The starting design is a 79-residue minibinder set against ApaG, a Co2+/Mg2+ efflux protein from the Bacteroidota/Chlorobiota group.

Target sequence: MYQQTFIEISYDISVEVKPLYLEEESSPVAGKHVFAYFITIRNMSDQPVQLLKRHWEISDSIGEQYNVDGDGVIGKQPVIEPNGEHSYNSFCVLKSYKGSMKGYYLMEREDGTDIKVRIPEFRLVSHMLN

Starting binder: DLFFKNNESDYNPEFIKKLIKQLKEIRDNRPVDEETKKSIEKMIKLLENNPEKVTTKDLFKFAFKLIDVQSPVVIKLFI

Binder Phe3, Phe60 and Phe64 gather around target Phe91, on a largely nonpolar strand surface. Binder residues 8 to 15 lie along the target's Ile74 to Gln77 stretch, while the binder's tail hydrogen-bonds through its backbone to target Arg54 and Ser90. Every structure and outcome here is computed, and none is measured.

Replaced residues are always the binder's. The current lead is the best design so far, initially the starting one.

## Step 1

Problem: Leu2 to Glu, Ala63 to Ile and Gln70 to Thr come together. Leu2 grazes target Phe38, Ala63 meets target Phe91, and Gln70 has no steady partner. Is predicted affinity enhanced over the starting design?

Solution: Yes, enhanced, and all three carry forward. Glu2 rests against target Phe38, and binder Phe64 gains target Leu22. Closer packing may help, though no single replacement can be credited.

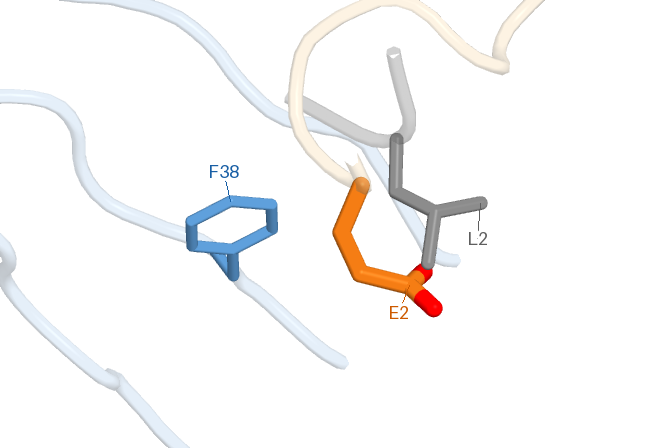
Leu2 to Glu beside target Phe38, with the old side chain gray, the new one orange and target residues blue. In every panel, a dashed line is a polar contact in that particular model; the text counts only contacts that most of the models share.

## Step 2

Problem: Classify Asn12 to Thr, Phe60 to Lys and Ile79 to Gln as jointly affinity-enhancing, affinity-reducing or neutral in prediction. On the target, Asn12 bonds to Gly75, Phe60 covers Ile74 and Asn89 to Phe91, and Ile79 lies against Trp56, Val68 and Cys92.

Solution: Affinity-reducing, as modelled. Lys60 and Gln79 form hydrogen bonds but give up most of the nonpolar packing, probably a poor exchange.

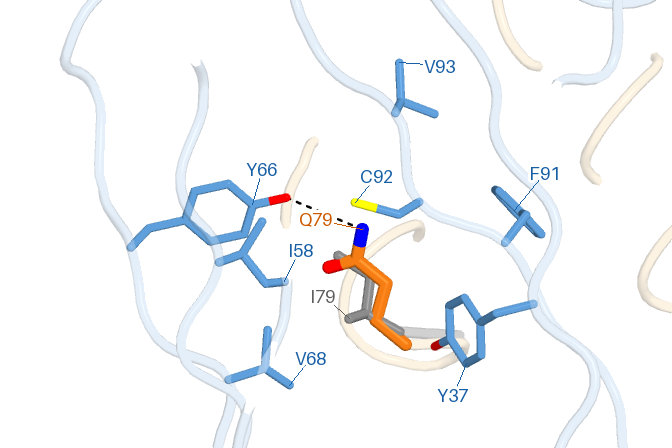
Ile79 to Gln near target Tyr66, Val68 and Cys92.

## Step 3

Problem: We would like to know whether Phe3 to His, Tyr11 to His and Ile67 to Asp make a predicted downgrade. On the target, Phe3 spans Leu22, Ala36, Phe38 and Asn89 to Phe91, Tyr11 skims Ile74 to Lys76, and Ile67 meets Lys32 and Val34.

Solution: Yes, a downgrade. His3 touches only target Leu20 and Leu22, and Asp67 has no steady partner. Both sites likely prefer nonpolar side chains.

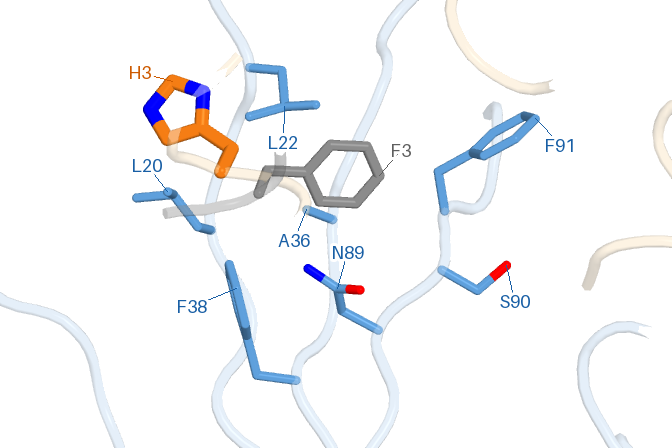
Phe3 to His near target Leu20, Leu22 and Phe38.

## Step 4

Problem: Glu8 forms a salt bridge with target Lys76, Phe15 covers target Ile74 and Gly75, and the binder's own Lys76 lies on target Tyr66 and Val68. Do Glu8 to Asp, Phe15 to Tyr and Lys76 to Glu enhance predicted affinity?

Solution: No, it is comparable, and the current lead stays. The shorter Asp8 loses the bridge, Tyr15 keeps both partners, and Glu76 retains a backbone bond to target Arg54. Neither the bridge nor the binder's positive charge at 76 seems essential.

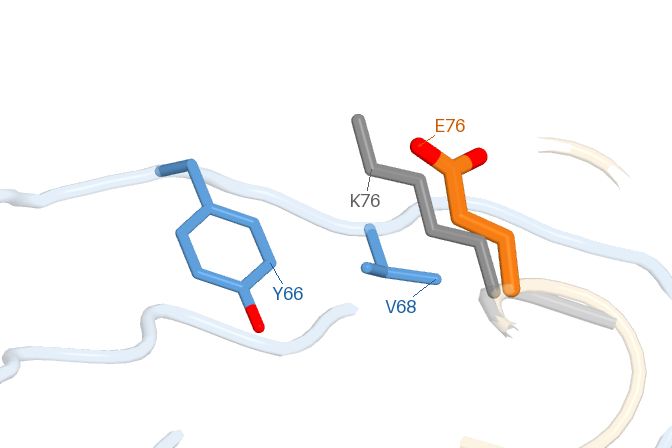
Binder Lys76 to Glu beside target Tyr66 and Val68.

## Step 5

Problem: Classify the predicted effect of Glu8 to Thr with Phe78 to Val. Glu8 pairs with target Lys76, while Phe78 touches target Phe91 and bonds through its backbone to target Ser90.

Solution: Affinity-reducing. The salt bridge goes, and Val78 keeps both partners. Since step 4 tolerates losing the bridge, the smaller side chain at 78 is the likelier cause.

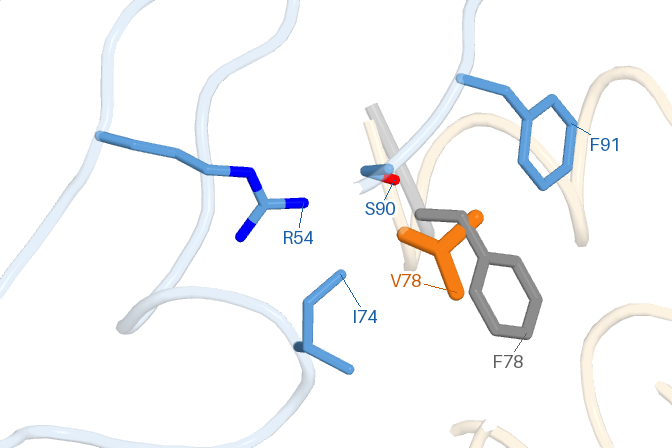
Phe78 to Val near target Ser90 and Phe91.

## Step 6

Problem: Are Asn12 to Ala, Phe15 to Leu and Ile75 to Met a predicted downgrade? On the target, Asn12 bonds to Gly75, Phe15 covers Ile74 and Gly75, and Ile75 sits against Phe91 and Val93.

Solution: Yes, a large one. Ala12 preserves the backbone bond, but Leu15 loses target Ile74 and Met75 only brushes target Val93. Thinner packing at two sites may explain it.

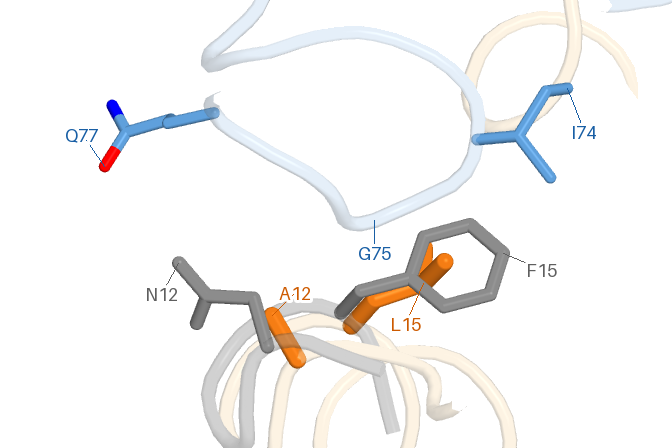
Phe15 to Leu and Asn12 to Ala by target Ile74, Gly75 and Gln77.

## Step 7

Problem: Do Phe3 to Val, Leu77 to Tyr and Phe78 to Tyr enhance predicted affinity? Phe3 and Phe78 both touch target Phe91, and Leu77's backbone bonds to target Arg54.

Solution: No, it is greatly diminished. No reliable bound arrangement emerges, so contacts cannot explain the result. Valine may be too small for the broad patch under Phe3.

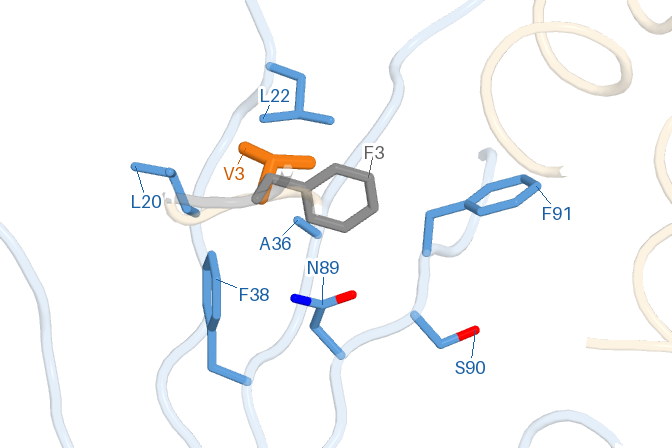
Phe3 to Val, with target Leu22, Phe38 and Phe91.

## Step 8

Problem: Classify the predicted effect of Phe64 to Tyr with Lys76 to Gly. Phe64 contacts target Leu22, Glu25, Val34 and Phe91, and binder Lys76 lies along target Tyr66 and Val68.

Solution: Affinity-reducing. Tyr64 loses target Val34, Gly76 keeps only its backbone bond, and binder Phe3 loses several contacts. The added hydroxyl or the missing side chain could be responsible.

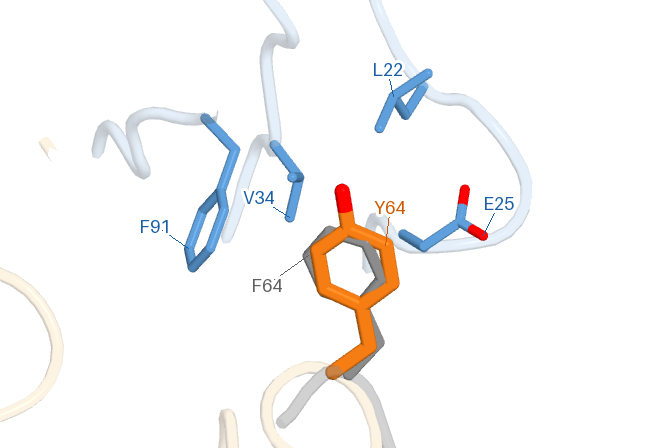
Phe64 to Tyr among target Leu22, Glu25, Val34 and Phe91.

## Step 9

Problem: Should Phe64 to Gln, Ile67 to Met and Val69 to Gly count as a predicted downgrade? Phe64 and Ile67 share target Val34, and Val69 grazes target Lys32.

Solution: Yes, a large downgrade. Gln64 keeps only target Glu25, and Gly69 has no steady contact. Met67 reaches target Phe91 but apparently cannot make up for the missing ring.

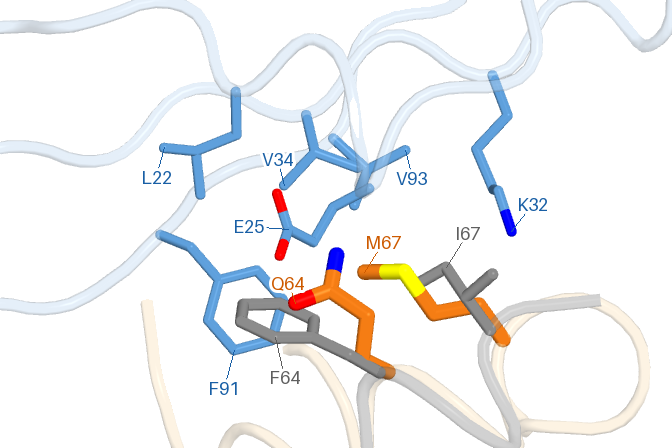
Ile67 to Met and Phe64 to Gln near target Glu25, Val34 and Phe91.

## Step 10

Problem: Is predicted affinity enhanced by Phe4 to Val, Glu8 to Leu and Phe78 to Tyr? The old residues touch target Glu25, Lys76 and Phe91, respectively.

Solution: No, it falls sharply, and the binder has no trustworthy placement. Tyr78 also appears in step 7, hinting that its hydroxyl fits poorly, though it is not isolated.

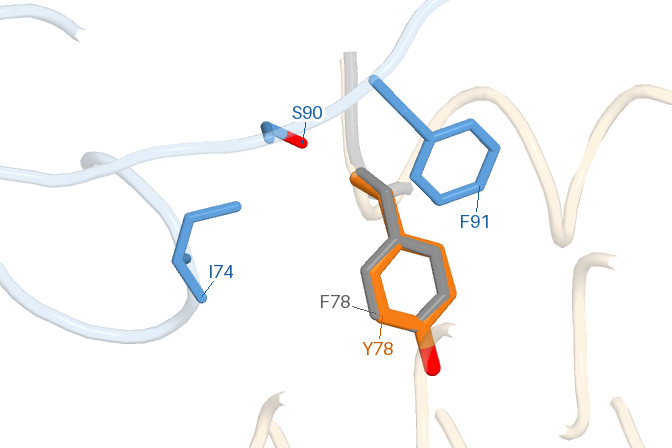
Phe78 to Tyr, with target Ile74, Ser90 and Phe91.

## Step 11

Problem: Classify the predicted effect of Phe3 to Ile, Glu8 to Met and Phe64 to Tyr. Both rings touch target Leu22 and Phe91, and Glu8 pairs with target Lys76.

Solution: Strongly affinity-reducing. Tyr64 keeps its partners, Met8 has none, and Ile3 shifts to target Ser87, Tyr88 and Asn89. Vacating Phe3's nonpolar patch is a plausible cause.

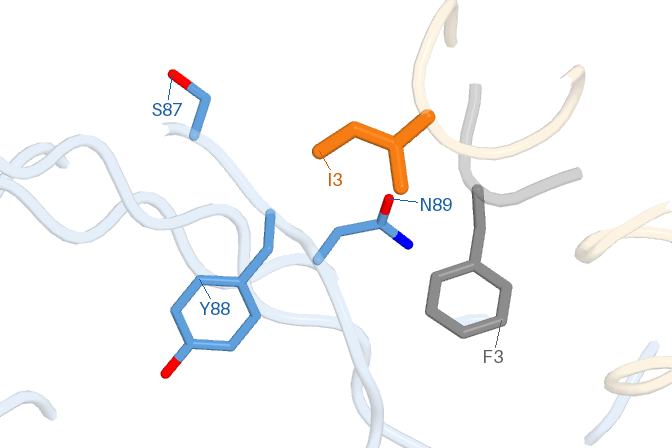
Phe3 to Ile by target Ser87, Tyr88 and Asn89, with the old binder laid onto the new pose.

## Step 12

Problem: We would like to know whether Phe3 to Leu, Lys76 to Phe and Leu77 to Gln give a predicted downgrade. Phe3 covers the patch around target Phe38, while binder Lys76 and Leu77 bond through their backbones to target Arg54.

Solution: Yes, a large one. Leu3 only skims the patch. Phe76 adds target Ile58, Cys92 and Val93 but loses its backbone bond, so extra nonpolar contact seems insufficient compensation.

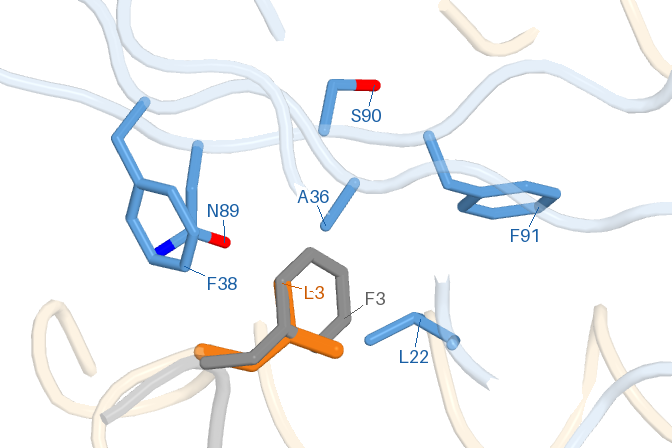
Phe3 to Leu near target Leu22, Ala36 and Phe38.

## Step 13

Problem: Do Asp10 to Gly and Tyr11 to Phe enhance predicted affinity? Both old residues lightly touch target Gly75 and Lys76, and Tyr11 also grazes target Ile74.

Solution: Yes, enhanced, and both enter the current lead. Phe11 settles against target Ile74 and Lys76, and binder Ser9 gains a backbone bond to that lysine. Glycine's flexibility and the lost hydroxyl may let the loop lie closer.

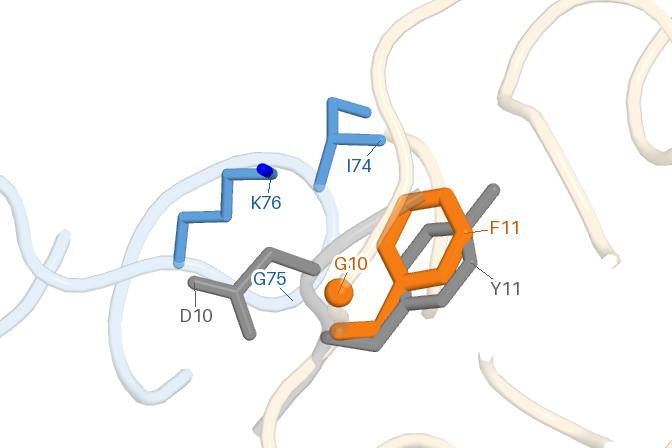
Tyr11 to Phe and Asp10 to Gly beside target Ile74, Gly75 and Lys76.

## Step 14

Problem: Classify the predicted effect of Phe3 to Met with Phe78 to Met. Both rings contact target Phe91, and Phe3 also reaches target Leu22, Ala36 and Phe38.

Solution: Affinity-reducing. Both methionines keep their backbone bonds, but Met3 loses target Phe38. Flexible chains probably fill these sites less well than flat rings.

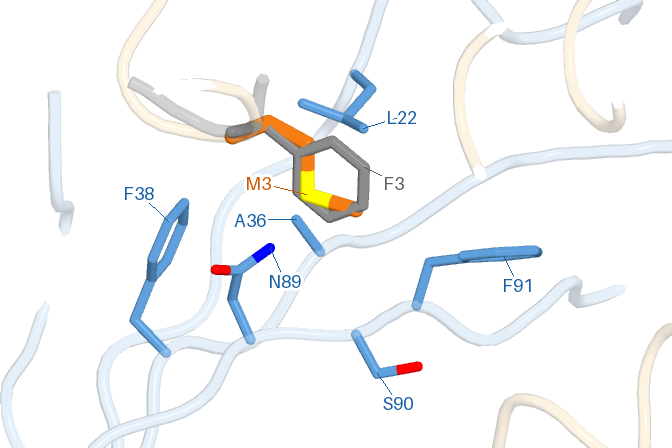
Phe3 to Met among target Leu22, Phe38 and Phe91.

## Step 15

Problem: Are Phe11 to Met and Phe64 to Ser a predicted downgrade? Phe11 rests on target Ile74 and Lys76, and Phe64 on target Leu22, Glu25, Val34 and Phe91.

Solution: Yes, a large one, with no dependable pose to inspect. Small, polar serine would likely leave Phe64's site unfilled, though Met11 may contribute.

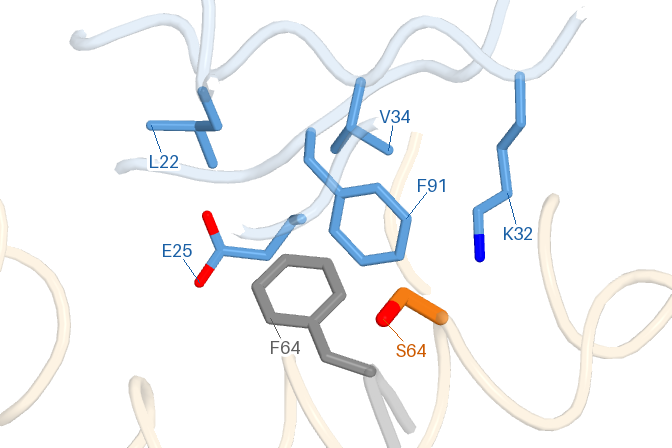
Phe64 to Ser, with target Leu22, Val34 and Phe91.

## Step 16

Problem: Do Asn7 to Asp, Val74 to Leu and Ile79 to Glu enhance predicted affinity? Only Ile79 has steady contacts, with target Arg54, Trp56, Ile58, Val68 and Cys92.

Solution: Yes, enhanced, and all three carry forward. Asp7 and Leu74 remain off the interface. Glu79 adds hydrogen bonds with target Trp56, Tyr66 and Val93 while still lying against Ile58 and Cys92. That mixed character may suit the site, but the gain belongs to the set.

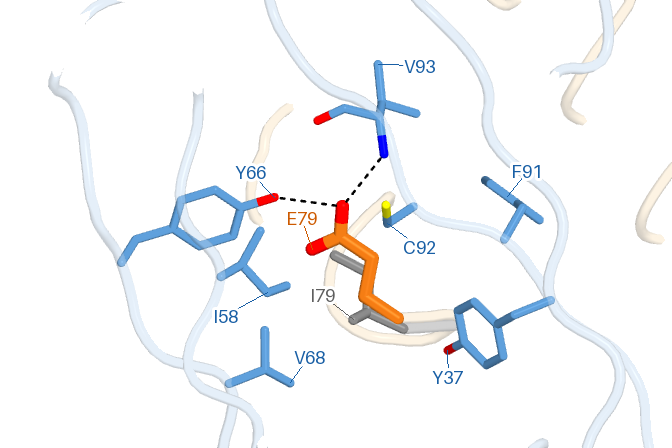
Ile79 to Glu near target Ile58, Tyr66, Cys92 and Val93.

## Step 17

Problem: Classify the predicted effect of Phe11 to Val, Ile67 to Tyr and Lys76 to Tyr. Phe11 covers target Ile74 and Lys76, Ile67 target Lys32 and Val34, and binder Lys76 target Tyr66 and Val68.

Solution: Strongly affinity-reducing. Val11 makes only glancing contact, Tyr67 loses target Val34 and a backbone bond, and Tyr76 loses target Tyr66. Rings added elsewhere apparently cannot offset these losses.

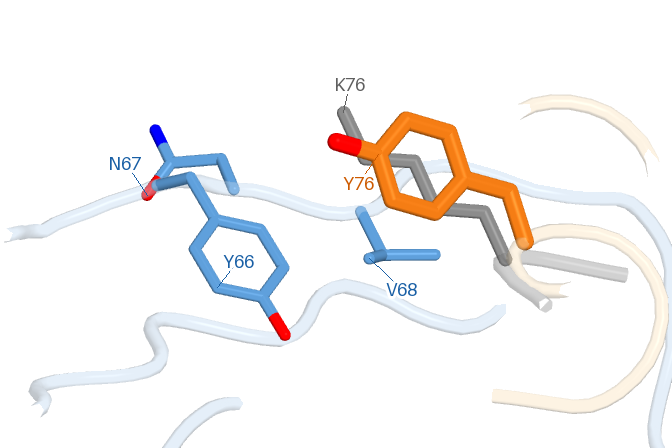
Binder Lys76 to Tyr beside target Tyr66, Asn67 and Val68.

## Step 18

Problem: Should Asp58 to Ile with Glu79 to Ile count as a predicted downgrade? Asp58 has no steady partner, and Glu79 hydrogen-bonds with target Arg54, Trp56, Tyr66 and Val93.

Solution: No, essentially a lateral move, so the current lead stays. Binder Ile58 remains off the interface, while Ile79 trades most of those bonds for packing on target Trp56 and Val68. Either chemistry seems workable, which cautions against crediting step 16 to Glu79 alone.

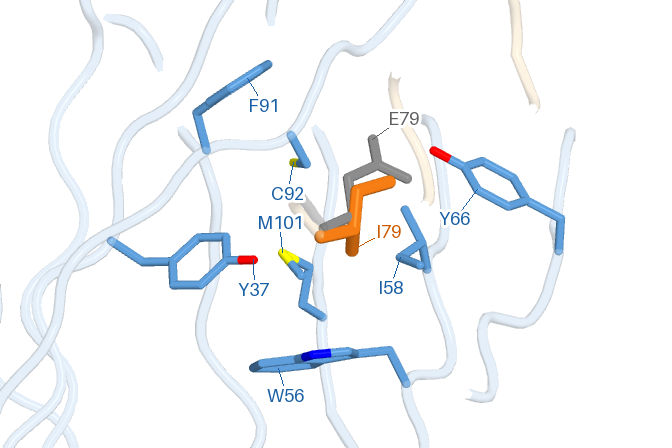
Glu79 to Ile near target Trp56, Tyr66 and Cys92.

## Step 19

Problem: Do Phe60 to Asn and Asp68 to Glu enhance predicted affinity? Phe60 lies over target Asn89 to Phe91, and Asp68 hydrogen-bonds to target Ser27.

Solution: No, it is greatly diminished. Glu68 keeps the bond and adds target Ala30, whereas Asn60 hardly reaches the strand. Losing the ring is the likelier cause, consistent with step 2.

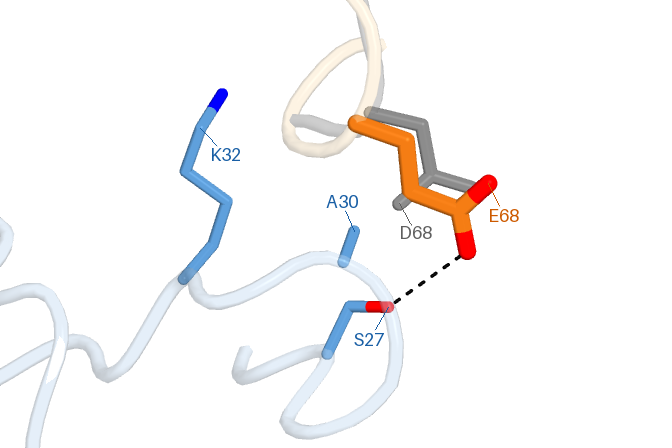
Asp68 to Glu near target Ser27, Ala30 and Lys32.

## What this target favors

The best design combines the replacements of steps 1, 13 and 16, and is predicted to bind far better than the start.

Final binder: DEFFKNDESGFNPEFIKKLIKQLKEIRDNRPVDEETKKSIEKMIKLLENNPEKVTTKDLFKFIFKLIDVTSPVLIKLFE

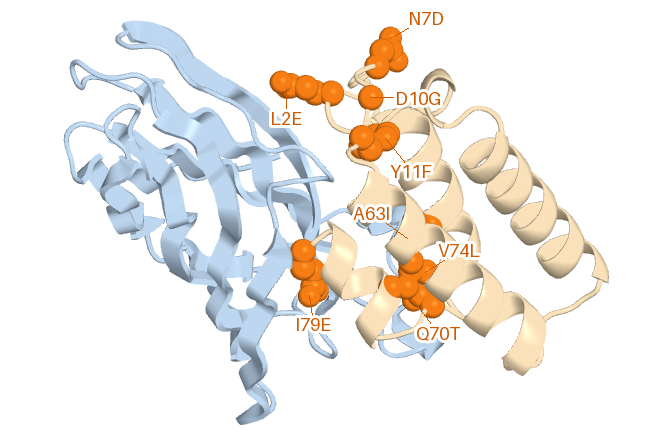
The final complex, target pale blue and binder pale orange, with side chains that differ from the start as orange spheres.

The predictions favor phenylalanine at binder positions 3, 60, 64 and 78, surrounding target Phe91. Every variant replacing one of them fares worse, although always alongside other changes. They also favor rings at binder 11 and 15 against target Ile74 to Lys76, and isoleucine at binder 67 and 75, near target Val34 and Val93.

The tail's backbone bonds to target Arg54 and Ser90 persist in the best design. Binder position 76 appears to accept lysine or glutamate, and 79 glutamate or isoleucine. The predictions argue against glycine or a ring at 76 and, most consistently, against exchanging the central phenylalanines for smaller, more flexible or more polar side chains.